Nanobody design against Carrier domain-containing protein

Target sequence: MTTHELTTDALTAEVIALVQRTAPDLEGDIDADSSFEELGMDSLTRVDLLAAVEKNYSLSVPDETVAELLRVRDVVAFLATAKAEV

Starting nanobody, numbered sequentially along the chain, as is the target: QVQLVESGGGLVQAGDSLRLSCAASGRGADNYHRAWFRQAPGKEREFVAAILSLAGTTYYADSVRGRFTISKDNAKNTVNLRMNSLKSEDTAIYYCAAISVLRVDLSTEDDAFDYWGQGTQVTVSS

Structure prediction before any mutation:
């Protein structure tokens, strides 16, 4: 193996696991392209997910960013960018 | 900060099994993936196995795939390495290491890991 990093989508896998922990009754497979609306998450559950993200990663999500977190990959992208500010 | 403590090393015969444990403590310990590395005499430290913090997905170096199993006990905040079919070439100091969950992809390079244990010796005799 010649690469220094595994192509694992590790952060994506972690966000999916957080979604499943936050909303354990969701049906179907969840992947990076999954929309929270299409998964059937109501607004209260989305608030719970946001709180779980902030708590689990010890960060704040700006109010203007919250409206842009529509899919799993949006959360992943936010977290990857937020790492640079810590 | 995170502290990692390995245990379970020892002297065993080729073909035996051994179980290592890595206990994590300190603020933010669950914000890190855990991995095992090893360093044989005269060699560079090399990646052995890793487990993702929430997802629980496991990864293995080719040299140990099928023989070693990494697992996590969330209640004890402990990661285990079950080593079966041990060979003399598995003789090494085994280190537990922690890498940030915010990385997009898991690195297998030791300089990417933020915290390290002191190591536990595994010696496999023929």

Every structure and binding outcome described here was computed, and none was measured.

Trial 1. The binder mutations p.Val101Ile + p.Leu102Ile altered two CDR3 residues that lay against target Tyr57, with Leu102 also reaching target Leu79 and Lys83. The variant was predicted to lose a great deal of affinity, and the starting design remained the incumbent. No reliable binding pose emerged. Adjacent isoleucines may have fitted this patch poorly, but neither could be blamed individually.

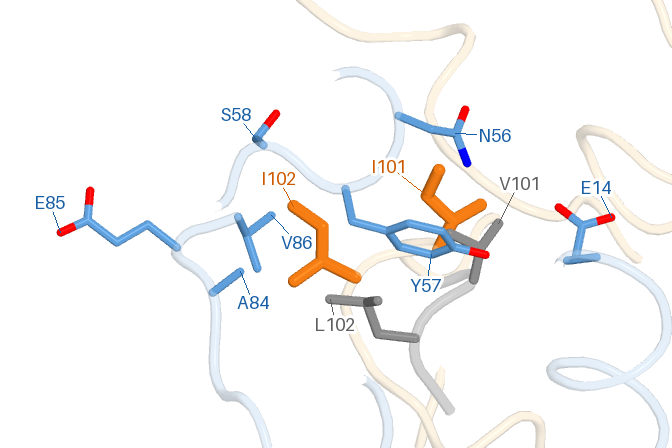
The p.Val101Ile + p.Leu102Ile sites near target Glu14, Asn56 and Tyr57, with old side chains in gray, new ones in orange and target residues in blue. In every panel, a dashed line is a polar contact in that particular model; the text goes by what most predictions agree on, which may be fewer bonds.

Trial 2. In p.Thr108Lys + p.Glu109Thr, both original residues met target His4: Thr108 through a backbone hydrogen bond, while also touching target Leu6, and Glu109 through packing. The pair reduced predicted binding and was dropped. Lys108 only rested against His4, and Thr109 made no lasting contact. Binder residues 104 and 105 also lost hydrogen bonds to target Asp9, Ala10 and Leu11, suggesting that the disturbance spread along CDR3.

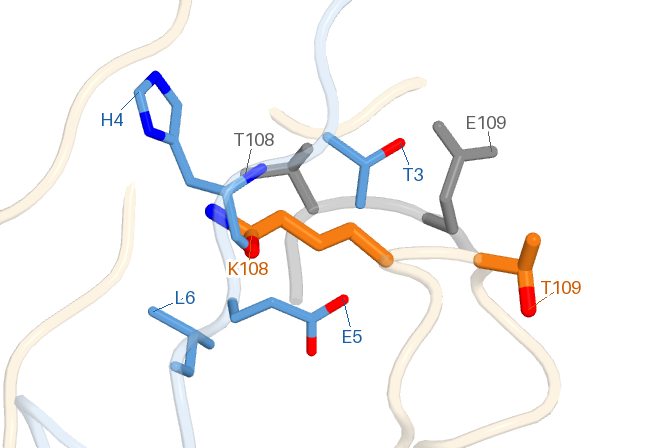
The p.Thr108Lys + p.Glu109Thr sites beside target Thr3, His4, Glu5 and Leu6.

Trial 3. The pair p.Leu102Thr + p.Glu109Val replaced the leucine spanning target Tyr57, Leu79 and Lys83 and the glutamate beside target His4. This sequence bound more loosely in the model and was not kept. Thr102 reached only Tyr57, Val109 merely grazed target Thr3, and binder Asp105 lost its bond to target Asp9. A short, polar threonine probably covered too little of the hydrophobic patch, though either mutation could have contributed.

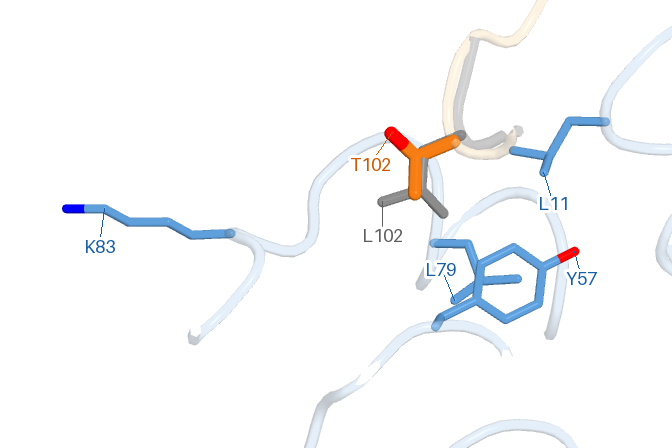
The p.Leu102Thr site with target Leu11, Tyr57, Leu79 and Lys83.

Trial 4. Next came p.Val104Thr + p.Asp105Gly. Val104 formed backbone hydrogen bonds with target Ala10 and Leu11. Asp105 touched target Thr7 and bonded to the backbone of Thr8 and Asp9, but sat close to the target's acidic Glu5 and Asp9. The computed verdict was improved binding, and this became the incumbent. Thr104 kept both backbone bonds, Gly105 made only glancing contacts, and binder Leu106 gained a backbone bond to Thr7. Removing charge repulsion and letting the backbones pair more closely was a plausible explanation, although the mutations were not separated.

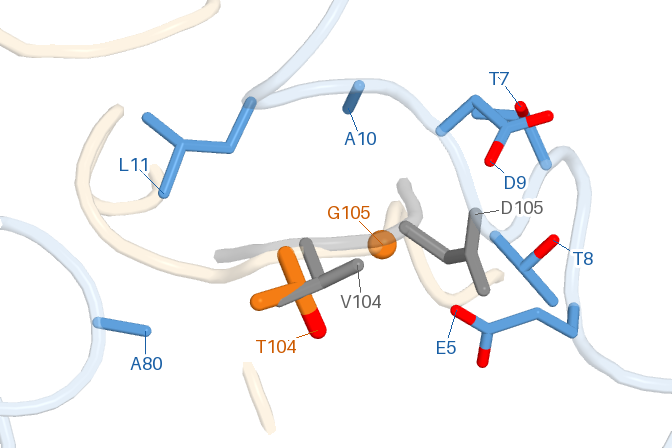
The p.Val104Thr + p.Asp105Gly sites along target Glu5, Thr7, Thr8, Asp9, Ala10 and Leu11.

Trial 5. The single mutation p.Leu54Phe enlarged a CDR2 residue that packed against target Ala17 and Leu18 and made a backbone hydrogen bond to target Glu14. The prediction suggested far poorer binding, so the incumbent stood. Phe54 preserved those contacts and added target Arg21, while binder Ala55 settled against Glu14. The contacts did not explain the loss; a rigid ring may have suited this helix face less well than leucine.

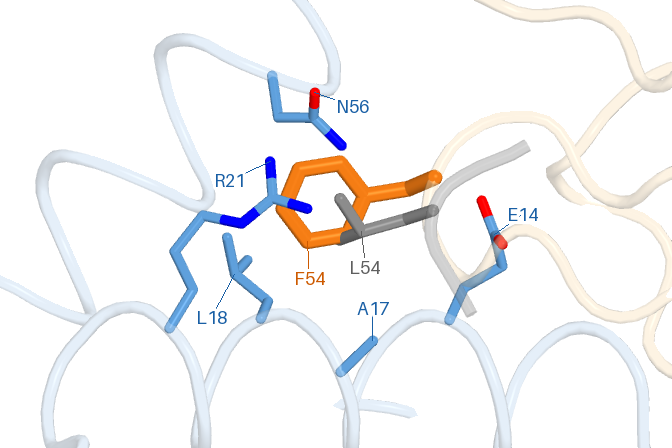
The p.Leu54Phe site with target Glu14, Ala17, Leu18 and Arg21.

Trial 6. With p.Thr104Asp + p.Leu106Ile, two backbone-pairing residues changed: Thr104 bonded to target Ala10 and Leu11, and Leu106 to target Leu6 and Thr7, while also packing on Leu6. The modelled effect was strongly affinity-reducing, and the variant was discarded. Ile106 retained its bonds and added packing against Thr7, but Asp104 now paired with target Asp9 and Ala10. Negative charge beside this acidic stretch was a likely cost, with isoleucine's share unknown.

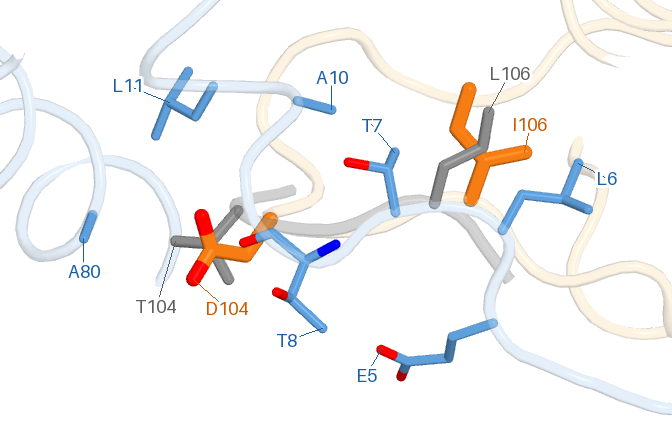
The p.Thr104Asp + p.Leu106Ile sites near target Leu6, Thr7, Thr8, Ala10 and Leu11.

Trial 7. The mutations p.Thr104Leu + p.Gly105Leu replaced the threonine bonded to target Ala10 and Leu11 and the glycine skimming target Glu5, Thr7, Thr8 and Ala10. They sharply reduced predicted binding and were rejected. The pose shifted: Leu104 gave up its backbone bonds for target Tyr57, Leu79 and Lys83, Leu105 met target Thr3 and Thr7, and binder Phe47, Tyr59 and Val101 lost contacts. The new hydrophobic packing apparently could not make up for the displaced loop.

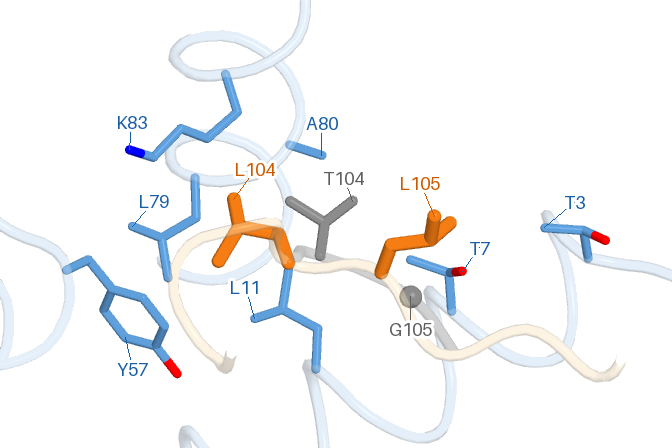
The p.Thr104Leu + p.Gly105Leu sites near target Thr3, Thr7, Tyr57, Leu79 and Lys83, with the old binder superimposed on the new pose.

Trial 8. In p.Leu52Tyr + p.Ser107Tyr, tyrosines replaced a CDR2 leucine resting on target Ala10 and a CDR3 serine hydrogen-bonded to the backbone of target His4. This sequence was expected to bind far more loosely, leaving the incumbent in place. The complex could not be modelled with confidence. Both sites lay close to the target, so either ring may have lacked room.

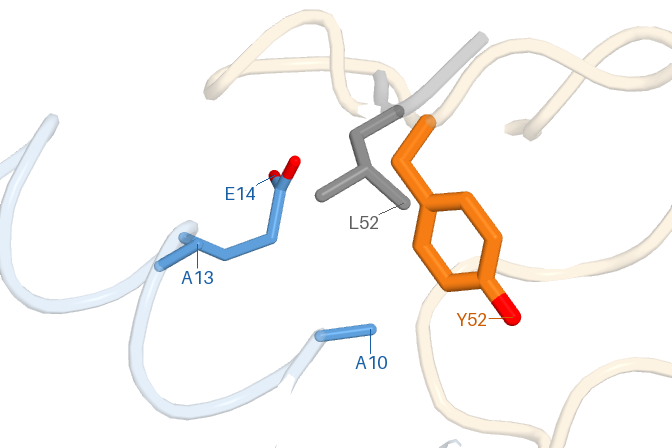
The p.Leu52Tyr site facing target Ala10, Ala13 and Glu14.

Trial 9. The pair p.Tyr59Asp + p.Leu106Phe changed CDR2 Tyr59, which covered target Leu6 and Thr7, and Leu106, which paired with their backbone. The predicted verdict was greatly reduced binding, and neither mutation was retained. Asp59 bonded to target His4 and still touched Leu6, but Phe106 lost both backbone bonds and only brushed Thr7. Binder Phe47 and Thr108 left Leu6, and binder Thr104 lost its bond to target Leu11. The cluster around Leu6 seemed to have come apart.

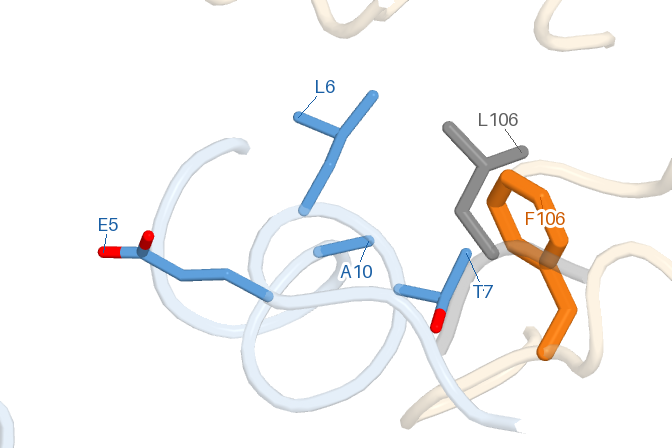
The p.Leu106Phe site with target Glu5, Leu6, Thr7 and Ala10.

Trial 10. Here p.Thr108Lys was tried alone. In the incumbent, Thr108 bonded to the backbone of target His4 through both backbone and side chain, and packed against His4 and target Leu6. The computation suggested better binding, making this the new incumbent. Lys108 kept the backbone bond and the packing, but not the side-chain bond. Its positive charge may have suited the acidic target, though no salt bridge appeared. The predicted loss in trial 2 therefore probably reflected Thr109 or the earlier background.

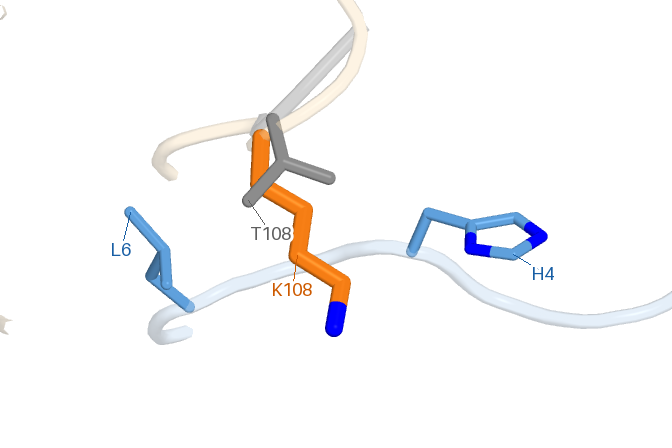
The p.Thr108Lys site beside target His4 and Leu6.

Trial 11. The mutations p.Leu102Phe + p.Ser107Thr changed the leucine on target Tyr57, Leu79 and Lys83, and a serine that by now only skimmed target His4, Glu5 and Leu6. The variant was predicted to enhance affinity and took over as incumbent. Phe102 met the same partners, perhaps covering them more fully, and Thr107 bonded to the His4 backbone. Binder Arg103 no longer sat near the like-charged Lys83, which may also have helped, while binder Leu54 lost a contact with target Arg21.

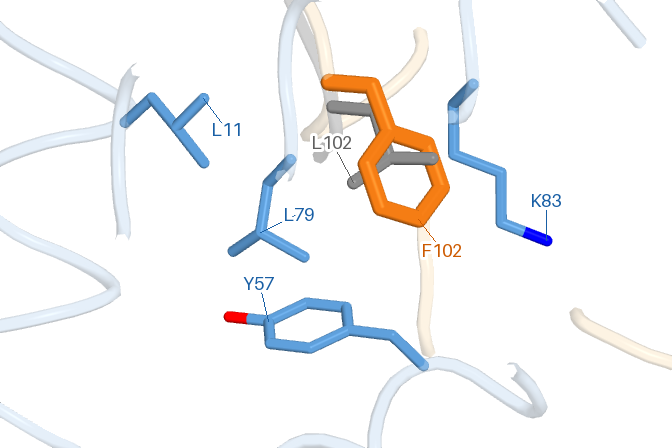
The p.Leu102Phe site with target Leu11, Tyr57, Leu79 and Lys83.

Trial 12. With p.Thr104Tyr + p.Glu109Asn, the residues replaced were the backbone partner of target Ala10 and Leu11 and the glutamate against target His4. The pair left predicted binding about as it was, and the incumbent stayed. Tyr104 kept both backbone bonds and reached target Val76 and Ala80, while Asn109 had no stable contact. A gain and a loss may have cancelled, but position 104 evidently could hold a large side chain with its backbone pairing intact.

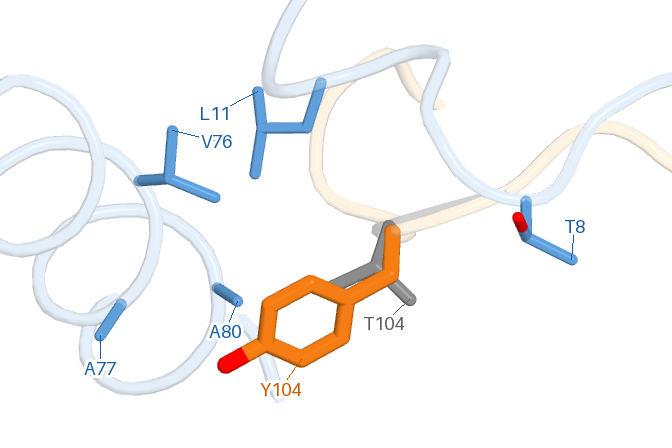
The p.Thr104Tyr site near target Thr8, Leu11, Val76 and Ala80.

Trial 13. The single mutation p.Leu106Tyr replaced the leucine that packed on target Leu6 and paired with the backbone of Leu6 and Thr7. The sequence bound far more loosely in the model and was set aside. Tyr106 lost those bonds and lay against target Thr3 and His4. Binder Phe47 moved from Leu6 to target Met1, binder Tyr59 left Thr7, and binder Thr104 lost its bond to target Ala10. As with Phe106, an aromatic ring seemed too bulky to let the chains pair.

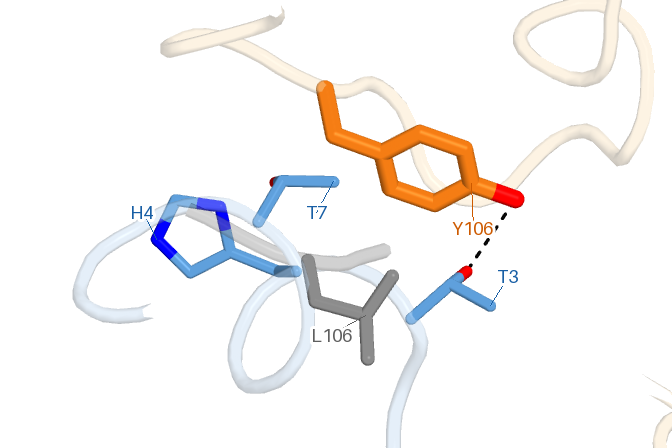
The p.Leu106Tyr site near target Thr3, His4 and Thr7, with the old binder superimposed on the new pose.

Trial 14. In p.Val101Ala + p.Gly105Leu, the valine against target Tyr57 shrank, and the glycine skimming target Glu5 and Thr7 through Ala10 gained a side chain. The computed verdict was reduced binding, so the incumbent held. Ala101 lost Tyr57, and Leu105 packed against Glu5 and target Thr8. Binder Thr104 swapped its backbone bond with target Leu11 for one with Asp9, and binder Leu54 traded target Ala17 for Glu14. Lost packing at 101 and crowding at 105 were both plausible causes.

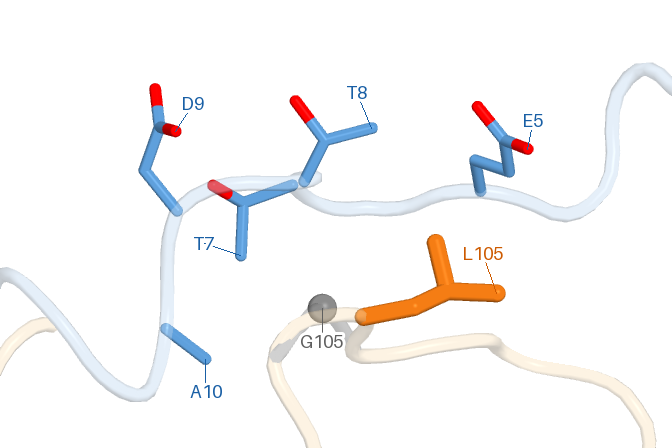
The p.Gly105Leu site along target Glu5, Thr7, Thr8, Asp9 and Ala10.

Trial 15. The pair p.Leu52Pro + p.Thr107Ser replaced the leucine on target Ala10 and the threonine bonded to target His4. The prediction pointed to far poorer binding, and the pair was dropped. No dependable pose was found. Earlier incumbents had carried Ser107, so the likelier cause was proline, which restricts the backbone and could have distorted CDR2.

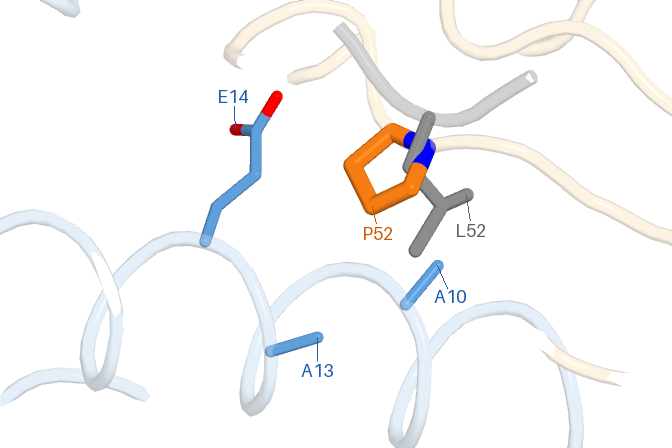
The p.Leu52Pro site facing target Ala10, Ala13 and Glu14.

Trial 16. The reversion p.Phe102Leu removed the ring lying on target Tyr57, Leu79 and Lys83 while leaving binder Thr107 in place. It was an affinity-reducing change in the model, so Phe102 stayed. Leucine touched the same residues, suggesting that the ring's broader surface fitted them better. This isolated a predicted benefit of Phe102, while that of Thr107 remained untested on its own.

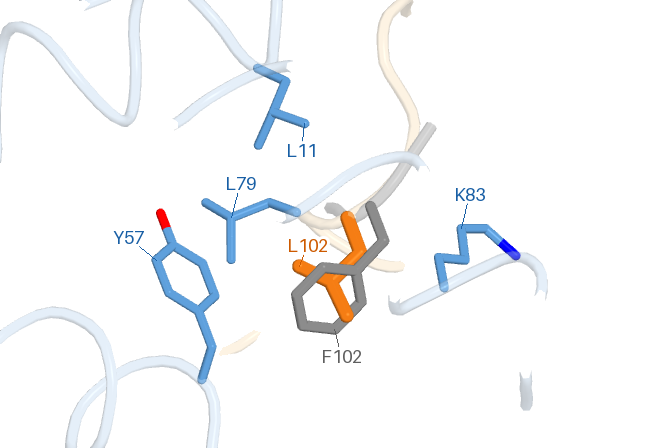
The p.Phe102Leu site with target Leu11, Tyr57, Leu79 and Lys83.

Trial 17. The mutations p.Asn31Thr + p.Arg103Val changed two peripheral residues: CDR1 Asn31 grazed target Asn56 and Tyr57, and Arg103 grazed target Leu11. They cut predicted binding severely and were not adopted. Thr31 brushed Asn56, and Val103 brushed target Ala10, Leu11 and Lys83. These faint contacts did not account for the result; altered loop shape or the loss of positive charge may have mattered.

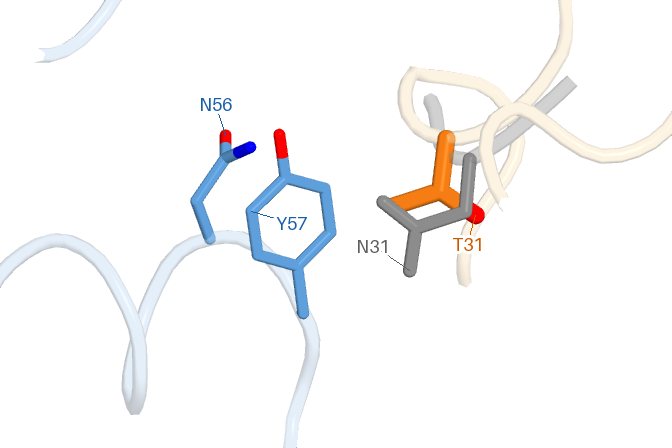
The p.Asn31Thr site beside target Asn56 and Tyr57.

Trial 18. In p.Ala55Tyr + p.Glu109Leu, the CDR2 alanine had rested on target Ala13 with its backbone bonded to target Glu14, and the glutamate had touched target His4. The sequence was predicted to bind far more loosely, and the incumbent remained. No trustworthy pose resulted. Tyrosine was probably too large for so close an approach to the helix, though Leu109 could not be excluded.

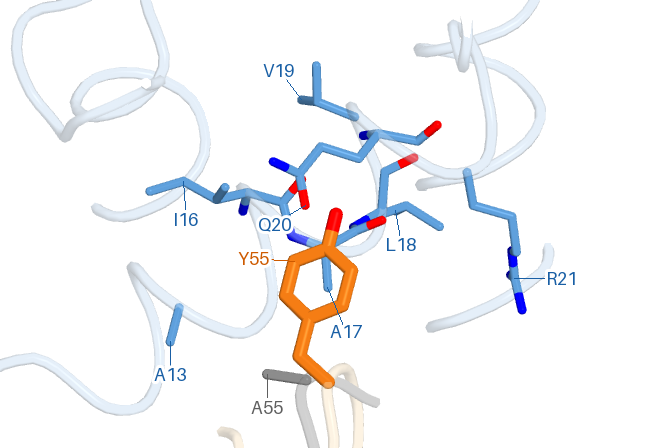
The p.Ala55Tyr site near target Ala13, Ile16, Ala17 and Gln20, with the variant superimposed on the earlier design's pose.

The best design was that of trial 11, carrying p.Leu102Phe + p.Val104Thr + p.Asp105Gly + p.Ser107Thr + p.Thr108Lys. It had a confidently modelled interface and was predicted to bind far better than the start.

Final sequence: QVQLVESGGGLVQAGDSLRLSCAASGRGADNYHRAWFRQAPGKEREFVAAILSLAGTTYYADSVRGRFTISKDNAKNTVNLRMNSLKSEDTAIYYCAAISVFRTGLTKEDDAFDYWGQGTQVTVSS

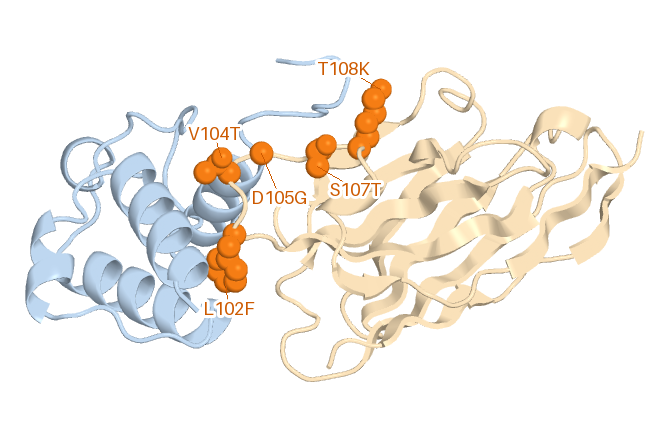
The final complex, with the target in pale blue, the binder in pale orange and side chains that differ from the start as orange spheres.

Above all, the predictions favored a CDR3 that paired backbone to backbone with the target's N-terminal stretch: binder 104 with target Ala10 and Leu11, 106 with Leu6 and Thr7, and 108 with His4. The preferred side chains were threonine at 104, with tyrosine apparently tolerated, glycine at 105, leucine at 106 and lysine at 108. A small hydroxyl-bearing residue at 107 supplied another bond to His4. No variant replacing binder Glu109 came out ahead, though it was never changed alone.

Packing supported this pairing. The models favored binder Phe102 on target Tyr57, Leu79 and Lys83, with Val101 alongside, and kept binder Phe47 and Tyr59 around target Leu6. Along the target helix from Ala10 to Leu18, they retained binder His33 against Glu14 and favored nonaromatic CDR2 residues: leucine at 52 and 54, and alanine at 55.

The clearest things to avoid were aromatic rings at binder 54 and 106. Paired mutations also argued, less firmly, against acidic residues at 104 or 105, leucine at 105, tyrosine at 52 or 55, and proline at 52. Extra contacts alone did not improve predicted binding, and variants that disrupted the backbone pairing consistently fared worse.